# Designing a minibinder against a phage tail assembly protein

The target is a phage tail assembly protein from Burkholderiales.

Target sequence: MSEKVIKLSSPITAHGETLSELSLRVPTPADARKIKSLPYVMNADESVNLNVDVCAKYVELLAQIPPSSIEQLAMTDLNALCWEVAGFFMSSESGASTS

Starting binder sequence: MRKLVMQAIFSLNNARNILVEKKVPQDKILEFDNLQNQFGEHPKSEKILEEMIKLFKEIKKESKSKKVKKAMKDLVKEFKVILKKVKEEKKANQ

A model of the two together, with the target as the first chain:
Amino acid sequence: MSEKVIKLSSPITAHGETLSELSLRVPTPADARKIKSLPYVMNADESVNLNVDVCAKYVELLAQIPPSSIEQLAMTDLNALCWEVAGFFMSSESGASTS
Amino acid sequence: MRKLVMQAIFSLNNARNILVEKKVPQDKILEFDNLQNQFGEHPKSEKILEEMIKLFKEIKKESKSKKVKKAMKDLVKEFKVILKKVKEEKKANQ
Repeated sequence: MSEKVIKLSSPITAHGETLSELSLRVPTPADARKIKSLPYVMNADESVNLNVDVCAKYVELLAQIPPSSIEQLAMTDLNALCWEVAGFFMSSESGASTS
Repeated sequence: MRKLVMQAIFSLNNARNILVEKKVPQDKILEFDNLQNQFGEHPKSEKILEEMIKLFKEIKKESKSKKVKKAMKDLVKEFKVILKKVKEEKKANQ
């Protein structure tokens, strides 16, 4: 089981429970095919553009929380989650040196 | 440069979790998040890289947590490498 725990600076409510962290499972190719979009684009100049809407969809899917819980996130926590989601896809690219 | 940027994003993500876990003041976490966004938009900006290194050193100095101090020390080292690479690429693009 592969998950990453992300600490929240402000708690949220999901499924009637108060959460101070989210556990995101590692996305699979099937997840990407279902959502049909990547959460980021890395440009030729190495800049990274996040797609916040797509990132939020991945957070809902990977943490198994409803959209209403996404709406409760502090903006700084949502921002951090977007970077975490993007990071999952970057590790599967050319930097997949595991161990 | 591409791999350096990807590696830096991983390092920033992991360091942020430590900052939240160890209850680093919220104003520093907000500054950290803002600079991460600026780094993503402009990974080759010397100004942004220098501001990031300054923030990492400031957090390191102010924290009593060994875990925070180590994370910030490692970020300083990593971002100094990126800054050096950026300066070298600017010379090569004459």

All structures and binding effects described here are computed predictions, not measurements.

## The binder's first helix and its neighbours

Round 1 introduces I9L+N17S into the binder's first helix. Ile9 rests against target Trp83 and Met90, while Asn17 hydrogen-bonds to the backbone of target Val5 and Lys7. Predicted affinity decreases, so the starting design remains the template, the best design so far and the basis for the next round. Leu9 keeps its partners and adds target Val48, while Ser17 bonds to target Glu84 instead. Losing the backbone bonds may be costly, but neither mutation is tested alone.

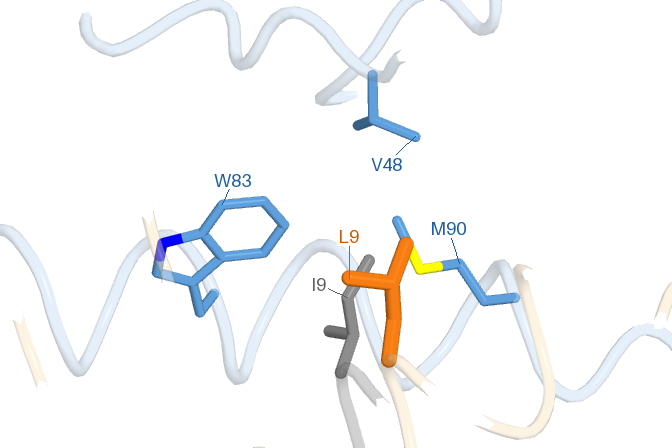
I9L beside target Val48, Trp83 and Met90, with the old side chain gray, the new one orange and target residues blue. Each close-up shows one of several predicted models, with close polar atoms joined by dashes; the text goes by what most predictions agree on, which may be fewer bonds.

In round 2, V5L enlarges a binder valine that lies against target Met42. Predicted affinity is essentially unchanged, and the template keeps valine. Leu5 still meets that methionine while binder Met6 loses touch with it, so the extra carbon may simply redistribute the packing.

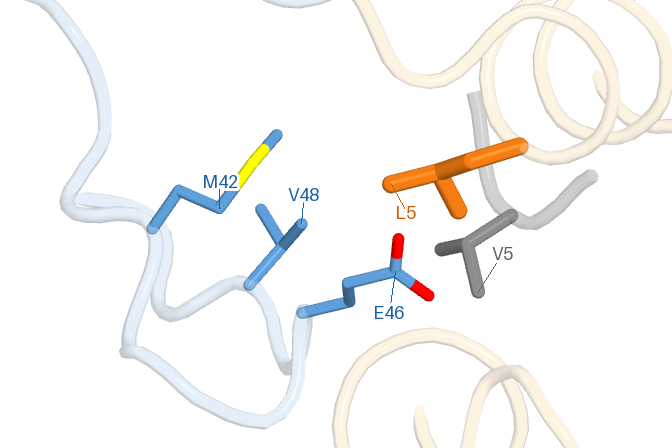
V5L with target Met42, Glu46 and Val48.

Round 3 combines I9S+V20Y+Q26N+Q36R. Binder Ile9 contacts target Trp83 and Met90, and Val20 contacts target Lys7 and Ser9. On the second helix, Gln26 grazes target Ser9 and Thr76, and Gln36 lies against target Trp83. The variant is predicted to bind far more weakly and is discarded. No reliable binding arrangement emerges, so contacts cannot identify the cause.

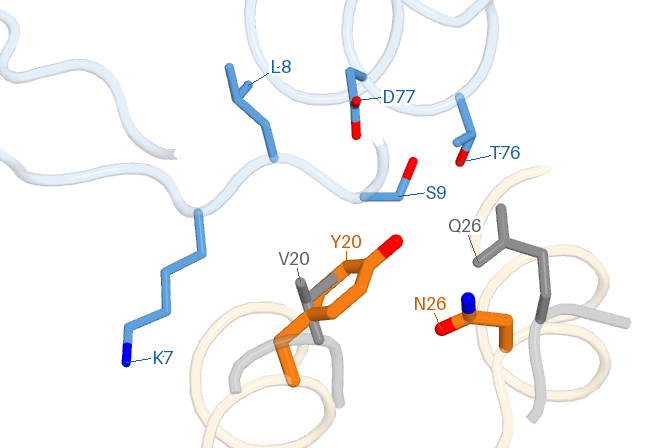
V20Y and Q26N near target Lys7, Ser9 and Thr76.

Round 4 makes N17Q, lengthening the binder amide that bonds to the backbone of target Val5 and Lys7. This design is predicted to bind more tightly and becomes the template. Gln17 retains the bond to Lys7, gives up Val5 and packs against target Ile6. Its extra methylene probably supplies nonpolar contact while the amide still reaches the strand. Elsewhere, binder Arg2 and Gln26 gain hydrogen bonds, and Asn14 loses its bond to target Lys4.

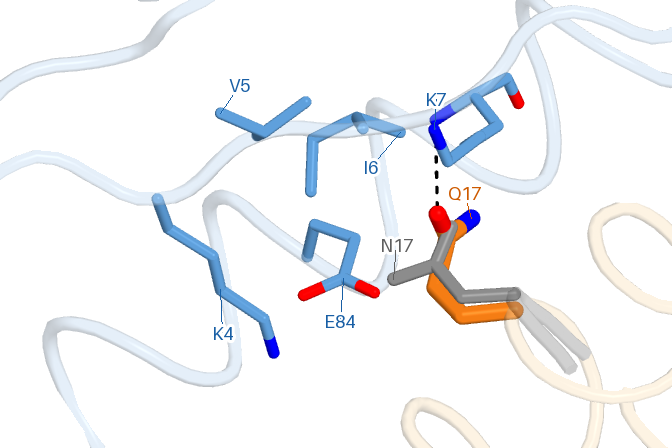
N17Q beside target Val5, Ile6 and Lys7.

## Around target Trp83

Round 5 tests K3R+G40A. Binder Lys3 only brushes target Thr98, and Gly40 forms a backbone-to-backbone hydrogen bond with target Val48. Predicted affinity decreases, and the template stands. Arg3 skims target Ser94 and Ser97, while Ala40 keeps the backbone bond and touches target Trp83. The salt bridge from binder Arg16 to target Asp77 disappears, suggesting a shift in fit that this pair alone cannot assign to either mutation.

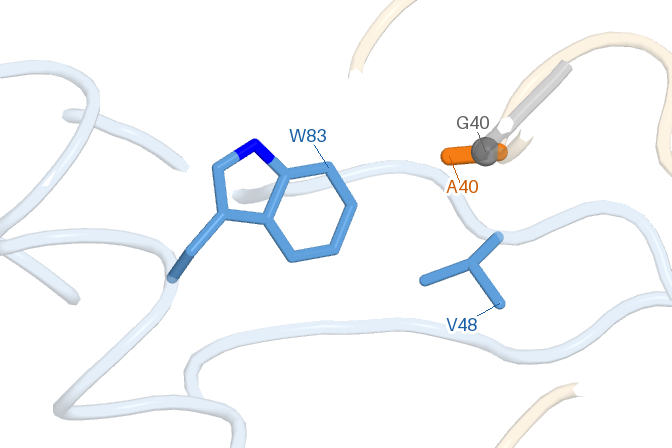
G40A with target Val48 and Trp83.

Round 6 applies Q36R by itself, replacing the binder glutamine that leans on target Trp83. The result is predicted to bind more weakly and is set aside. Arg36 leans on the same ring, and the contacts do not explain the decline.

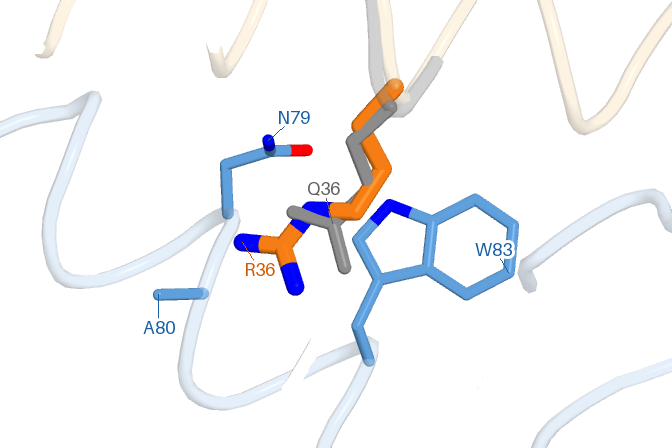
Q36R near target Asn79, Ala80 and Trp83.

In round 7, I9T puts threonine in place of the binder isoleucine touching target Trp83 and Met90. Predicted affinity decreases, so isoleucine stays. Thr9 reaches the same partners, but a smaller side chain bearing a hydroxyl probably suits this hydrophobic surface less well. Binder Arg16 also loses its salt bridge.

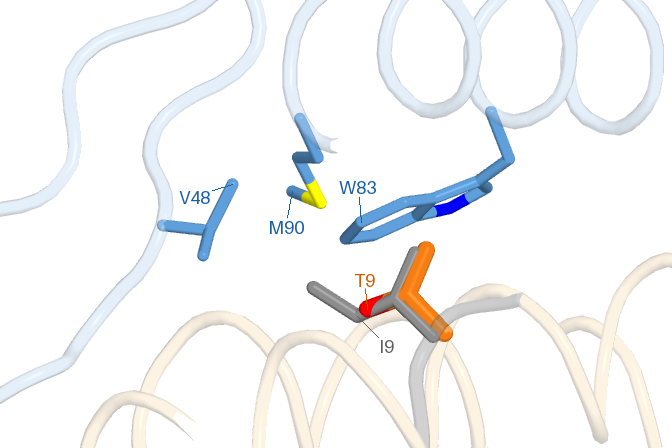
I9T among target Val48, Trp83 and Met90.

Round 8 brings M6A+I9F+F10Y+K44Y. Binder Met6 sits against target Met42 and Met90, and Ile9 against target Trp83 and Met90. Phe10 has no persistent partner, and Lys44 grazes target Asp45 and Glu46. Predicted affinity decreases sharply, and all four are dropped. Phe9 keeps its partners and Tyr44 hydrogen-bonds to target Glu46, but neither Ala6 nor Tyr10 holds a contact. Lost packing on the target methionines is one plausible cause among several.

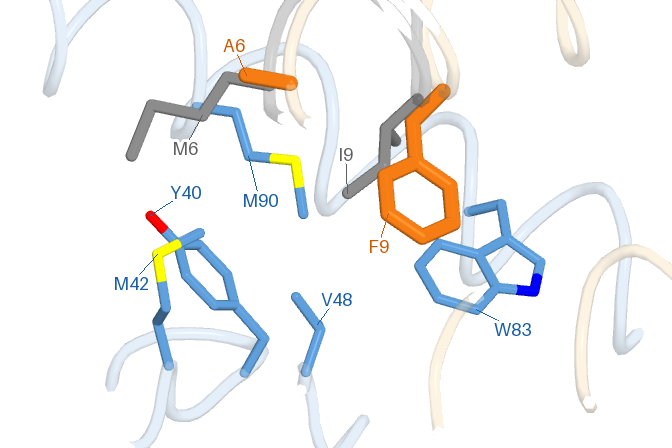
I9F and M6A with target Met42, Trp83 and Met90.

## The polar contacts and the target's Glu46 edge

Round 9 tries F10Q+R16Y+Q17E+G40Y. Binder Phe10 has no lasting contact, whereas Arg16 hydrogen-bonds to target Thr76, pairs with Asp77 and lies over Ala80. Binder Gln17 holds target Ile6 and Lys7, and Gly40 bonds to target Val48. The design is predicted to bind much more weakly and is rejected. It cannot be placed on the target with confidence, perhaps because several hydrogen-bonding positions change at once.

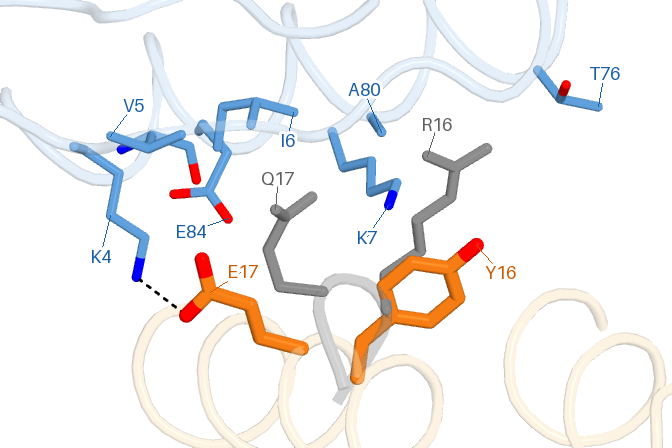
R16Y and Q17E near target Ile6, Lys7, Thr76 and Ala80.

Round 10 pairs V20A+P43V. In the template, Val20 touches target Lys7, and the loop residue Pro43 touches target Glu46 and Ser47. Predicted affinity decreases, leaving the template unchanged. Val43 preserves the loop contacts, but Ala20 scarcely reaches the lysine. Either reduced packing or a loop loosened by losing proline could be responsible.

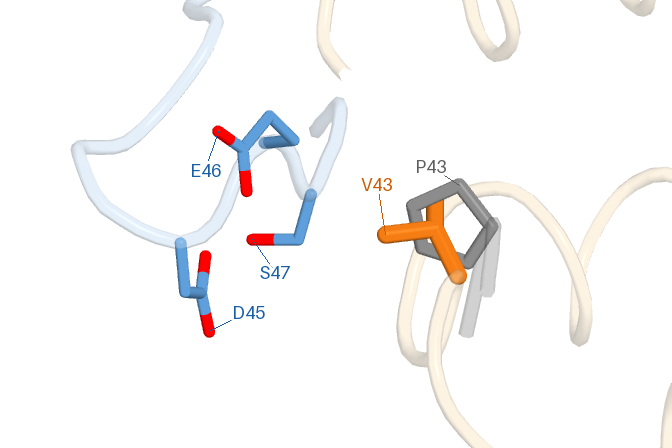
P43V beside target Asp45, Glu46 and Ser47.

Round 11 makes Q17P, where the binder's glutamine packs against target Ile6 and bonds to the Lys7 backbone. A large decrease in predicted affinity follows, and glutamine is retained. Pro17 merely brushes target Glu84. It has no side-chain amide to offer the strand and, lacking a backbone NH, may also distort the first helix.

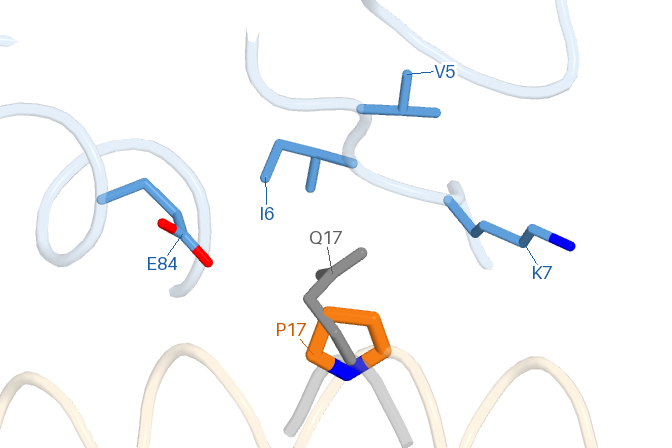
Q17P with target Val5, Ile6, Lys7 and Glu84.

In round 12, M1F changes the binder's first residue, which rests on target Glu46. The variant is predicted to bind more weakly, so methionine stays. Phe1 rests on the same glutamate. Binder Gln26 loses its bond to target Ser9, but the local contacts offer no clear explanation.

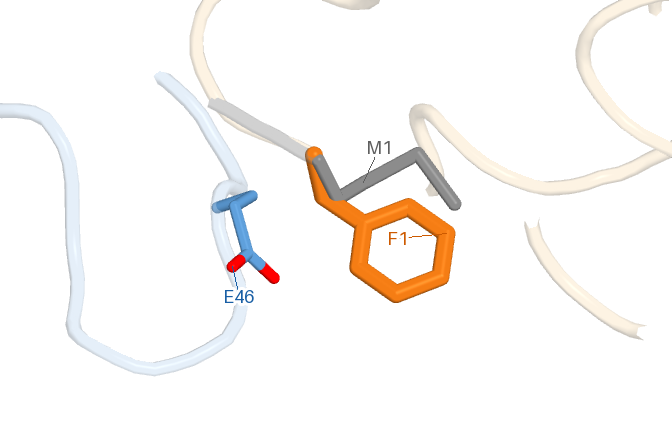
M1F next to target Glu46.

Round 13 tests R16L, replacing the binder arginine that engages target Thr76, Asp77 and Ala80. Predicted affinity decreases greatly, and the template keeps arginine. Of these contacts, Leu16 retains only the packing against Ala80, and binder Asp33 also loses its bond to target Thr76. This site evidently favors a long, positively charged hydrogen-bond donor over nonpolar contact alone.

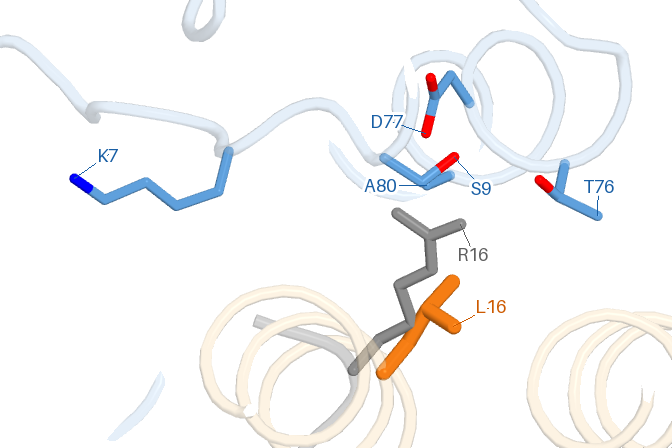
R16L near target Thr76, Asp77 and Ala80.

Round 14 isolates G40A, at the binder glycine whose backbone bonds to target Val48. This design is predicted to bind more weakly and is not kept. As in round 5, Ala40 preserves the bond and touches target Trp83, while binder Arg16 loses its salt bridge. Even a methyl group may be enough to nudge the binder out of its preferred position.

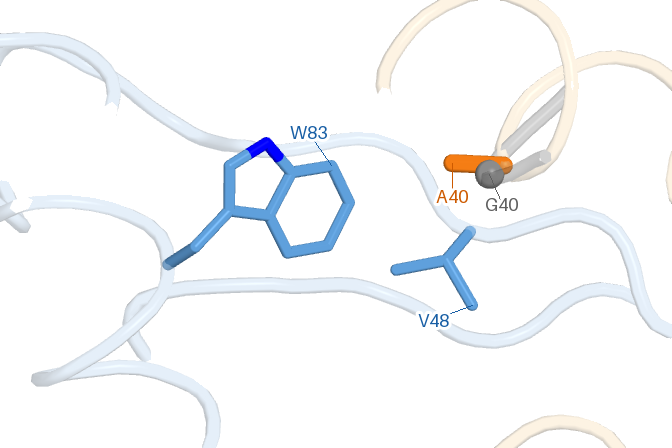
G40A beside target Val48 and Trp83.

## The target's C-terminal loop and the Thr76 region

Round 15 combines M6I+F10K+Q36R+E89I. Binder Met6 contacts target Met42 and Met90, and Gln36 contacts target Trp83. Neither Phe10 nor Glu89, on the binder's fourth helix, has a stable partner. Predicted affinity increases, and all four mutations enter the template. Ile6 keeps both methionines and adds target Ser91 and Ser92, while Lys10 lies along target Met90 and bonds to its backbone. Arg36 stays on the tryptophan, Ile89 makes no lasting contact, and binder Arg16 loses its salt bridge. Since Q36R alone is unfavorable, the new loop contacts at positions 6 and 10 are plausible contributors, though neither is isolated.

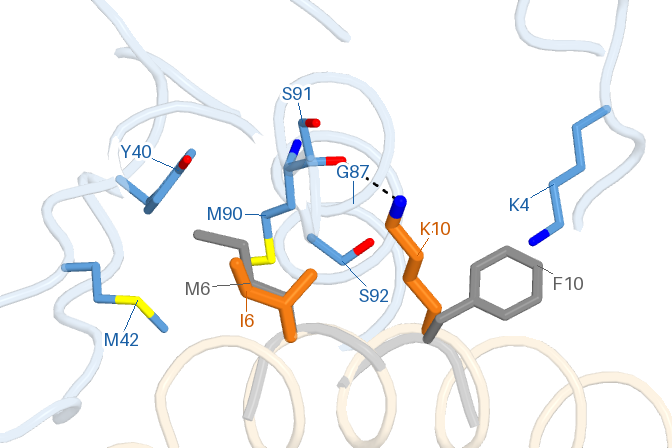
M6I and F10K with target Met42, Met90, Ser91 and Ser92.

Round 16 introduces E21G+D33K. Binder Glu21 lies against target Lys7, and Asp33 hydrogen-bonds to target Thr76. The pair is predicted to bind far more weakly and is dropped. Gly21 hardly reaches the lysine. Lys33 bonds to target Ser9 and Thr76 and forms a salt bridge with Asp77, but binder Arg16 loses its bond to the Thr76 side chain. Lysine may compete with that arginine, or glycine may destabilize the helix. Added contacts do not guarantee a better prediction.

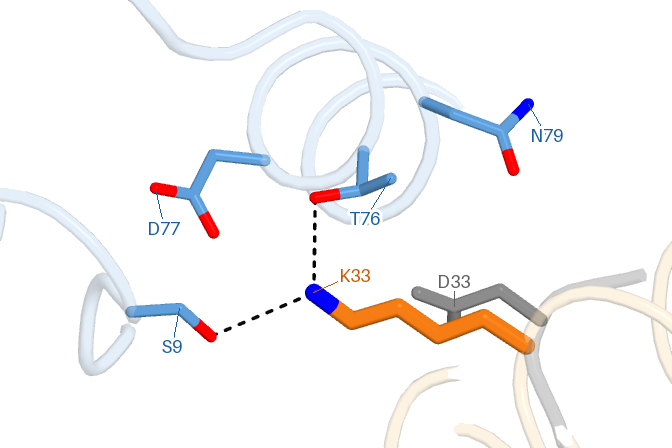
D33K near target Ser9, Thr76 and Asp77.

Round 17 makes K3R+Q26M. Binder Lys3 lightly touches target Ser92 and Glu93, and Gln26 grazes target Ser9 and Thr76. The design is predicted to bind more tightly and becomes the template. Arg3 packs against target Ala96, Met26 only skims target Ser9, and binder Arg16 regains its salt bridge with target Asp77. These gains may outweigh binder Ile6 losing target Ser91, but the two mutations cannot be credited separately.

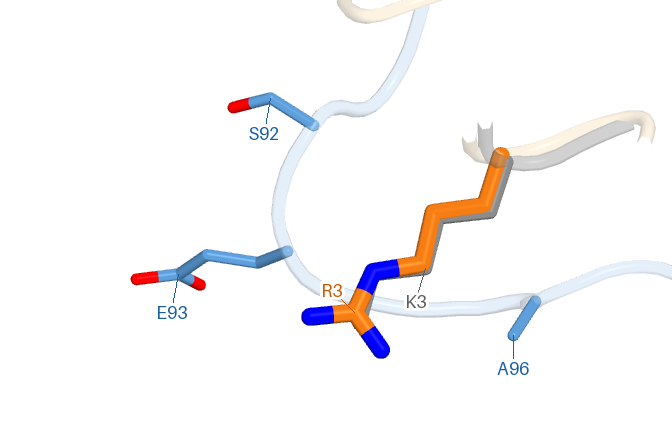
K3R with target Ser92, Glu93 and Ala96.

## The whole interface

The best design is the template from round 17. It carries K3R+M6I+F10K+N17Q+Q26M+Q36R+E89I, has a confidently modelled interface and is predicted to bind far more tightly than the starting design.

Final binder sequence: MRRLVIQAIKSLNNARQILVEKKVPMDKILEFDNLRNQFGEHPKSEKILEEMIKLFKEIKKESKSKKVKKAMKDLVKEFKVILKKVKEIKKANQ

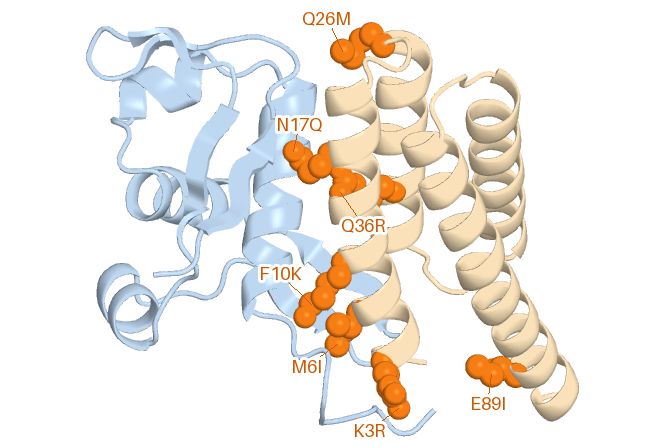
The final complex, with the target pale blue, the binder pale orange and side chains that differ from the start as orange spheres.

The predictions favor a binder with aliphatic side chains at positions 5, 6 and 9, covering target Met42, Trp83 and Met90. Beside this patch they favor specific polar groups: arginine at binder position 16 for target Thr76 and Asp77, and glutamine at 17 for the target strand at Ile6 and Lys7. Binder Asn13 and Asn37 also hydrogen-bond to target Trp83, although alternatives are untested. Glycine suits position 40, where the two backbones meet, and binder Met1, Pro43 and Lys44 surround target Glu46. Binder Arg3, Ile6 and Lys10 reach the target's C-terminal loop, with support only from combined mutations.

The clearest things to avoid are leucine at binder position 16 and proline at 17, followed by threonine at 9, alanine at 40 and phenylalanine at 1. Arginine at 36 is unfavorable alone, despite its place in the final design. Combinations that trim binder position 6, 20 or 21 also lower predicted affinity, though the individual causes remain unresolved.